# An antibody Fv against a Pseudomonadaceae cupin

The most distinctive residue of this site is an exposed glutamate that follows three consecutive glycines, in a loop with plenty of backbone on offer. The target, a cupin domain-containing protein from Pseudomonadaceae, also presents a tyrosine-bearing strand and a pocket of aromatic and polar side chains.

Target sequence: MITYSSANKDDELVYIGSPESLGATTLSETEIKLYARLDLGGGEAPLTTGLFEVTKGRFRFTYPFSELATLIEGEIEITDESGNSVTYEGGDGRSWFIRKGATVIWDVKSEKARKSFFSATTDI

Starting Fv: VH: QVQLQESGPGLVKPSETLSLTCTVSGGSIKNEIWSWIRQPPGKGLEWIGYILDDEPTGYNPSLKSRVTISVDTAKNQFSLNLNSVTAADTAVYYCARGEKKYRSNFLFVFALGVWGQGTPVTVSS VL: DIVMTQSPLSLPVTPGEPASMSCRSSQSLEDSSGSNYLDWYLQKPGQSPQLLIYLASKRASGVSDRFSGSGSGTNFTLKISRVEAEDVGVYYCMQPRYRSVTFGPGTKVDIK

HC and LC mark the binder's heavy and light chains, each numbered sequentially rather than by an antibody scheme. All structures here are models, and all binding effects are computed from them rather than measured.

## The flanks of the site

The first variant is LC S33Y. In CDR-L1, LC Ser33 rests against target Ala45 and hydrogen-bonds to the backbone of Glu44 and Ala45. The predicted effect is strongly negative. The variant cannot be placed reliably, so its contacts are unknown, but a tyrosine ring may be too large this close to the loop.

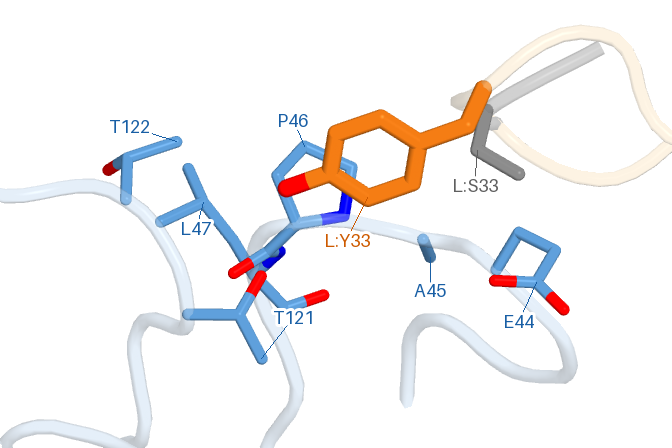
LC S33Y laid onto the parent's pose near target Glu44, Ala45 and Pro46, with the old side chain gray, the new one orange and target residues blue. Here and below, any dashes link polar atoms that lie close in one sampled model; the text follows the consensus of the predictions, so the two can differ.

Next comes HC L52F/E55W/F108Y. HC Leu52 lies on target Tyr15 and Ile16, while HC Glu55 contacts target Tyr15, forms a salt bridge with Lys33 and hydrogen-bonds to Tyr35. HC Phe108 covers target Leu38, Gly42 and Gly43. This variant is predicted to bind much worse, again without a trustworthy pose. Added bulk and the loss of the acid are plausible causes, though the edits cannot be separated.

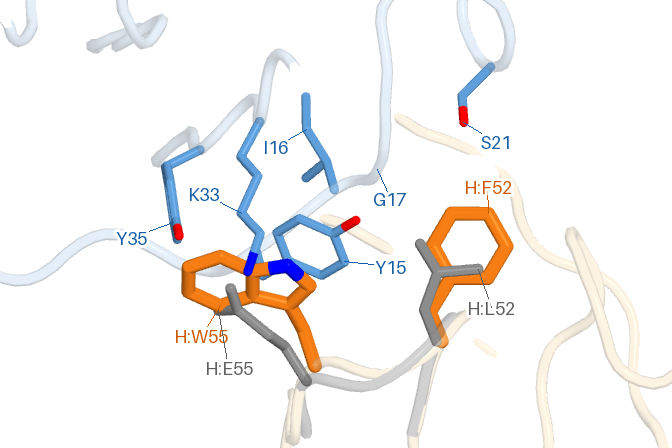
HC L52F/E55W laid onto the parent's pose beside target Tyr15, Ile16, Lys33 and Tyr35.

## Around the glycine loop

HC F106Q is paired with LC D31Y. HC Phe106 lies along target Ala36, Arg37 and Leu38, and LC Asp31 touches target Gly42 and bonds to the Glu44 backbone. The predicted effect is negative, so the starting Fv remains the parent sequence. HC Gln106 keeps target Leu38 and reaches the Gly43 backbone, while LC Tyr31 leans on the glycines without a hydrogen bond. HC Asn105 also loses target Phe65 and Ser119, so some of the cost may arise in the pocket.

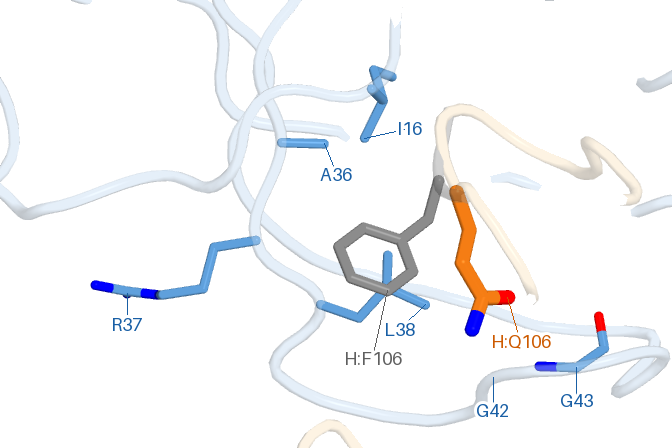
HC F106Q with target Ala36, Arg37, Leu38 and Gly43.

HC R103H changes a CDR-H3 arginine that lies against target Glu44 and hydrogen-bonds to Thr121 and the backbone of Gly43, Glu44 and Ala45. The variant is predicted to bind much better and becomes the parent sequence. HC His103 keeps the backbone bonds to target Gly43 and Ala45 and sits against Gly43 and Glu44. A compact polar ring probably fits this loop more comfortably than a long, flexible side chain, even at the price of some hydrogen bonding.

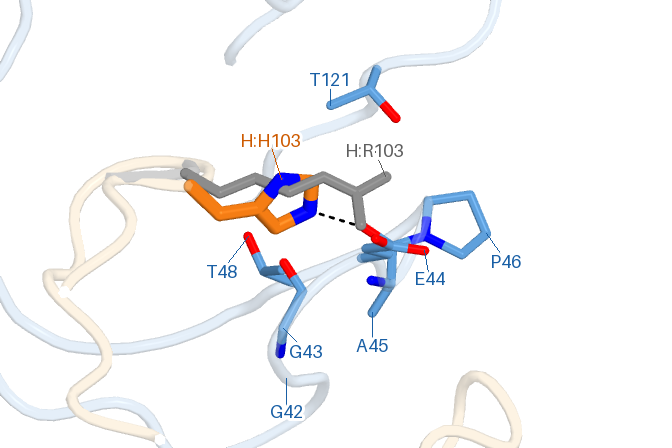
HC R103H with target Gly43, Glu44, Ala45 and Thr121.

The next variant combines HC T57I with LC S32T/S33G. HC Thr57 touches target Val14 and Tyr15, LC Ser32 bonds to the target Gly41 backbone, and LC Ser33 meets target Ala45. The predicted effect is positive, and all three edits are carried forward. HC Ile57 rests on target Tyr15, LC Thr32 keeps the backbone bond, and LC Gly33 only grazes the loop. A more hydrophobic partner for the tyrosine could help, as could extra room beside the loop.

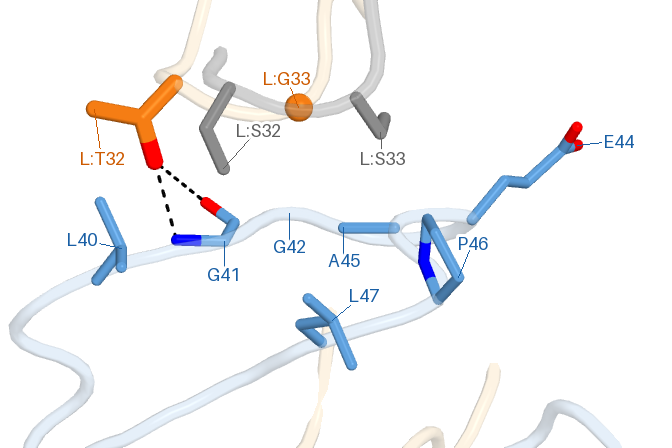
LC S32T/S33G beside target Gly41, Gly42 and Ala45.

HC H103F/L107F replaces the histidine bonded to the target's loop backbone and a leucine resting on target Ile16. The pair is predicted to bind worse than the parent sequence. HC Phe107 still contacts that isoleucine, while HC Phe103 touches target Gly42, Gly43 and Thr48 without hydrogen bonds. Losing histidine's ring nitrogens is a likely cost, although either edit may contribute.

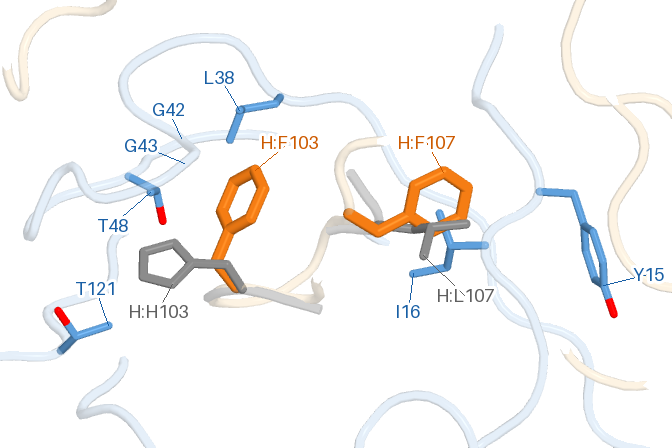
HC H103F/L107F with target Ile16, Gly42, Gly43 and Thr48.

HC K101E/F108Y comes with LC T32Y. HC Lys101 just brushes target Gly43 and Glu44, HC Phe108 covers target Leu38, Gly42 and Gly43, and LC Thr32 bonds to the target Gly41 backbone. Here the predicted effect is strongly negative. HC Glu101 finds no lasting contact, HC Tyr108 keeps the same neighbours, and LC Tyr32 trades the hydrogen bond for packing against target Leu40 and Gly41. Repulsion between the new acid and target Glu44 is a reasonable suspect, but it is never tested alone.

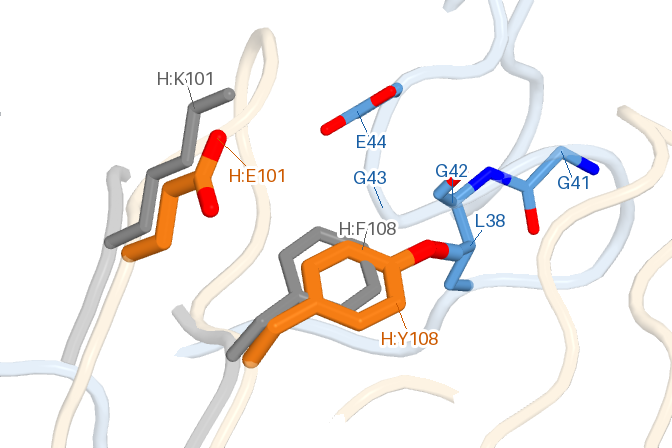
HC K101E/F108Y near target Leu38, Gly42, Gly43 and Glu44.

## The patch around target Ile16

HC L107G removes the side chain that lies on target Ile16. Predicted binding is much worse. The glycine makes no stable contact, HC Tyr102 loses target Ile16 and Ser21, and HC Phe106 picks up target Leu22, Phe52 and Phe117. The leucine seems both to cover a hydrophobic spot and to hold CDR-H3 in shape, which a flexible glycine would do poorly.

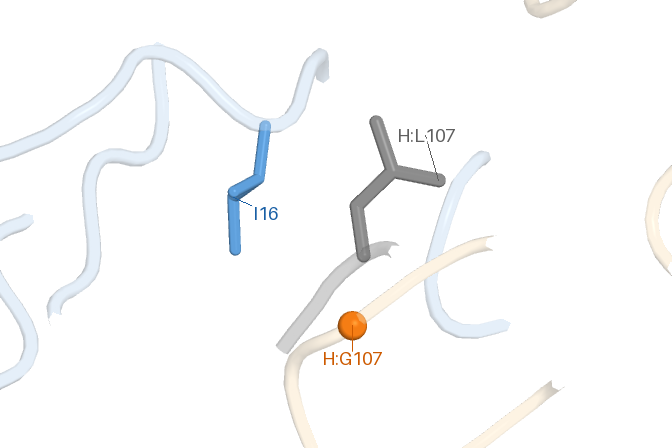
HC L107G beside target Ile16.

HC Y102P edits a tyrosine that nestles among target Ile16, Ser21 and Leu22, hydrogen-bonding to Ser21 and the Ile16 backbone. The predicted effect is large and negative. Proline has no persistent hold on the target, and neighbouring HC His103 loses target Glu44 and its bond to Ala45. The missing phenol and proline's backbone restriction probably both matter.

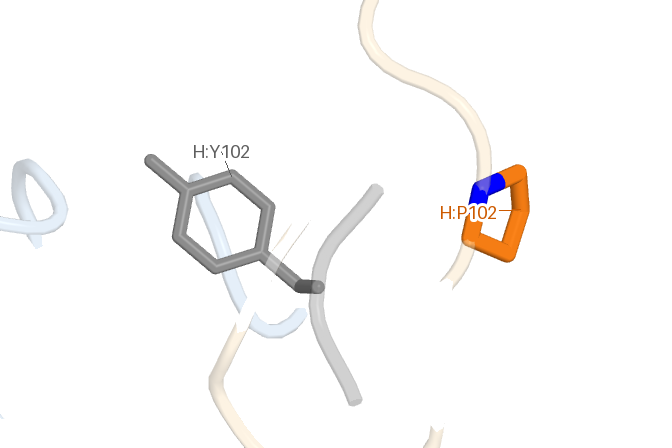
HC Y102P, with the parent binder laid onto the variant's pose.

## The loop edge and the pocket

In LC Y37Q, the original tyrosine hydrogen-bonds to the backbone of target Gly43. This variant is predicted to bind far worse. The glutamine makes no consistent contact, the pose shifts, and HC Tyr102 comes away from target Ile16 and Ser21. The long, rigid LC tyrosine may therefore help set the orientation of the whole Fv.

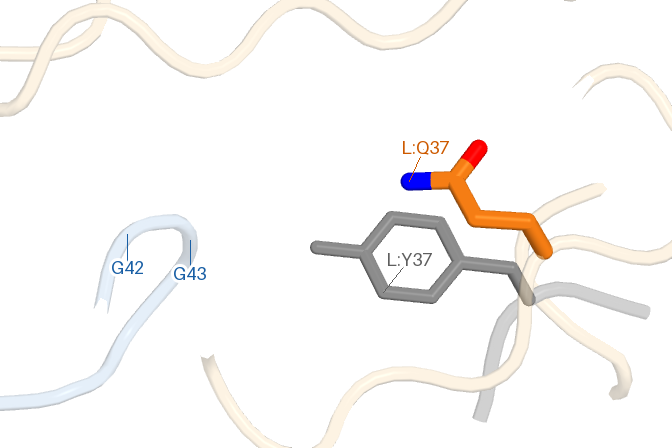
LC Y37Q with target Gly42 and Gly43.

HC N105Q/F106A alters the middle of CDR-H3. HC Asn105 sits among target Phe52, Phe65 and Phe117 and hydrogen-bonds to Glu67, Lys115 and Ser119. HC Phe106 touches target Ile16, Ala36, Arg37 and Leu38. The predicted effect is positive, making this the new parent sequence. HC Gln105 keeps the same pocket partners, HC Ala106 retains only target Leu38, and HC Ser104 gains a hydrogen bond to target Thr48. The contacts do not clearly explain the gain; perhaps a longer amide and a smaller neighbour together let CDR-H3 settle more easily.

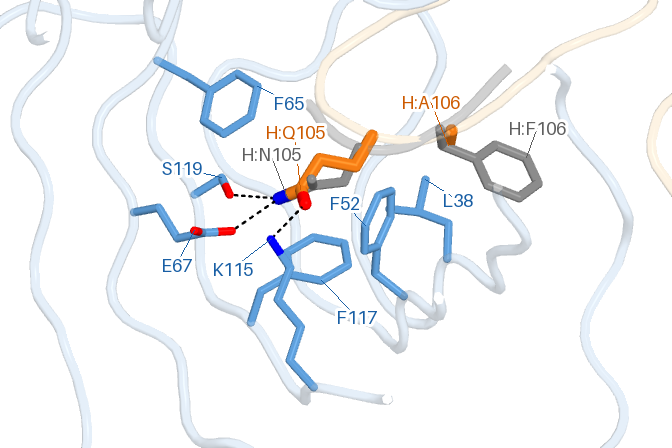
HC N105Q/F106A with target Leu38, Phe52, Phe65, Glu67, Lys115, Phe117 and Ser119.

## The loop backbone and the Tyr15 face of the target

HC H103I replaces the histidine that lies along target Gly43, Glu44 and Ala45 and bonds to the Gly43 and Ala45 backbone. The variant is predicted to bind worse. HC Ile103 touches only target Gly43, and HC Lys101 and Phe108 lose contacts with that glycine. An aliphatic side chain cannot hydrogen-bond to exposed peptide groups, which likely accounts for the drop.

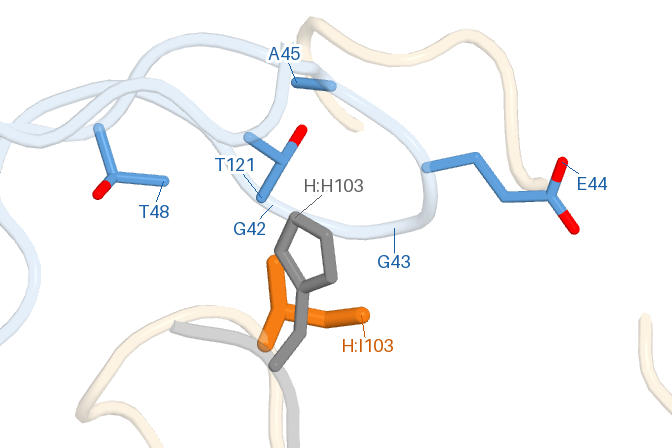
HC H103I with target Gly43, Glu44 and Ala45.

In HC E55V/L107F, the original glutamate contacts target Tyr15, pairs with Lys33 and hydrogen-bonds to Tyr35, while the leucine lies on target Ile16. A strongly negative effect is predicted. HC Val55 keeps only target Tyr15, and HC Phe107 stays on target Ile16. The lost salt bridge and hydrogen bond are the obvious suspects, but both variants containing HC L107F fare worse, so that edit may share the blame.

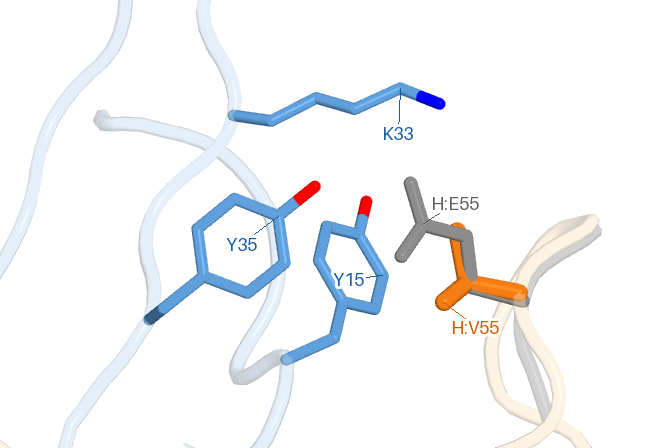
HC E55V with target Tyr15, Lys33 and Tyr35.

HC H103R restores the starting arginine in place of the histidine bonded to target Gly43 and Ala45. The predicted effect is negative, and the histidine stays. HC Arg103 forms a salt bridge with target Glu44 and bonds to Thr121 and the Glu44 and Ala45 backbone, but neither it nor HC Lys101 bonds to target Gly43. As in the earlier comparison, fit against the loop appears to outweigh extra polar contacts.

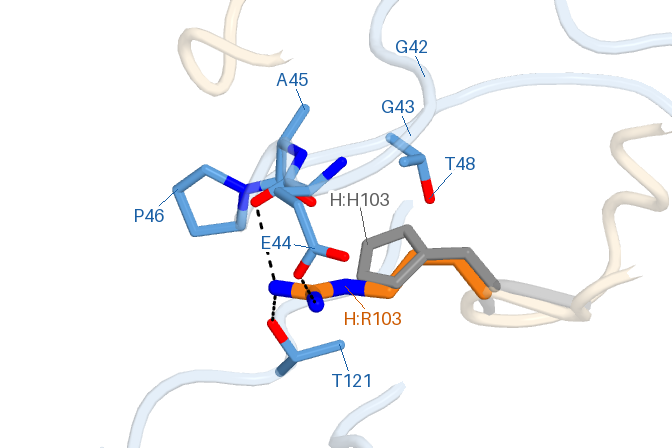
HC H103R with target Gly43, Glu44, Ala45 and Thr121.

## The interface as a whole

The best design carries HC T57I/R103H/N105Q/F106A and LC S32T/S33G. It is predicted to bind much better than the starting Fv, and its interface is modelled with confidence.

Final Fv: VH: QVQLQESGPGLVKPSETLSLTCTVSGGSIKNEIWSWIRQPPGKGLEWIGYILDDEPIGYNPSLKSRVTISVDTAKNQFSLNLNSVTAADTAVYYCARGEKKYHSQALFVFALGVWGQGTPVTVSS VL: DIVMTQSPLSLPVTPGEPASMSCRSSQSLEDTGGSNYLDWYLQKPGQSPQLLIYLASKRASGVSDRFSGSGSGTNFTLKISRVEAEDVGVYYCMQPRYRSVTFGPGTKVDIK

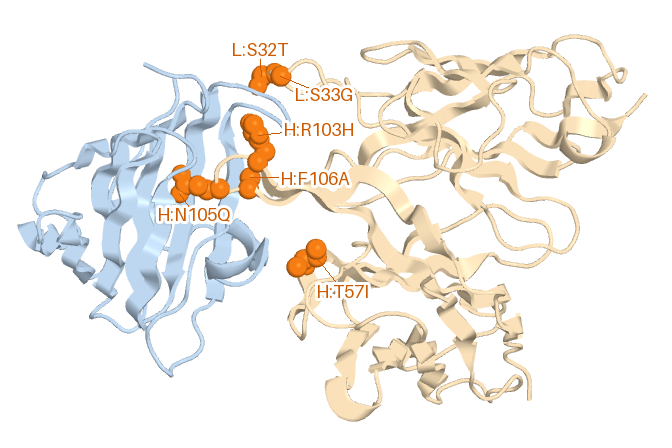
The final complex, with the target pale blue, the binder pale orange and the side chains that differ from the start as orange spheres.

At the target's glycine loop, the predictions favor rings that can hydrogen-bond to backbone, namely HC His103 and LC Tyr37. Over target Ile16 they favor the phenol of HC Tyr102 and the aliphatic side chain of HC Leu107. Each of these preferences is supported by a single-edit variant.

The remaining preferences come from combined edits and are less certain. They point to an amide in the pocket with a small neighbour, as in HC Gln105 and Ala106, and to an acid at HC 55 facing target Lys33 and Tyr35. A hydrophobic HC Ile57 on target Tyr15 and small residues at LC 32 and 33 also belong to the favored set.

The predictions disfavor arginine or a purely hydrophobic residue at HC 103, tyrosine at LC 33, and trimming the side chains at HC 102, HC 107 or LC 37. An acid at HC 101, beside target Glu44, is probably also best avoided.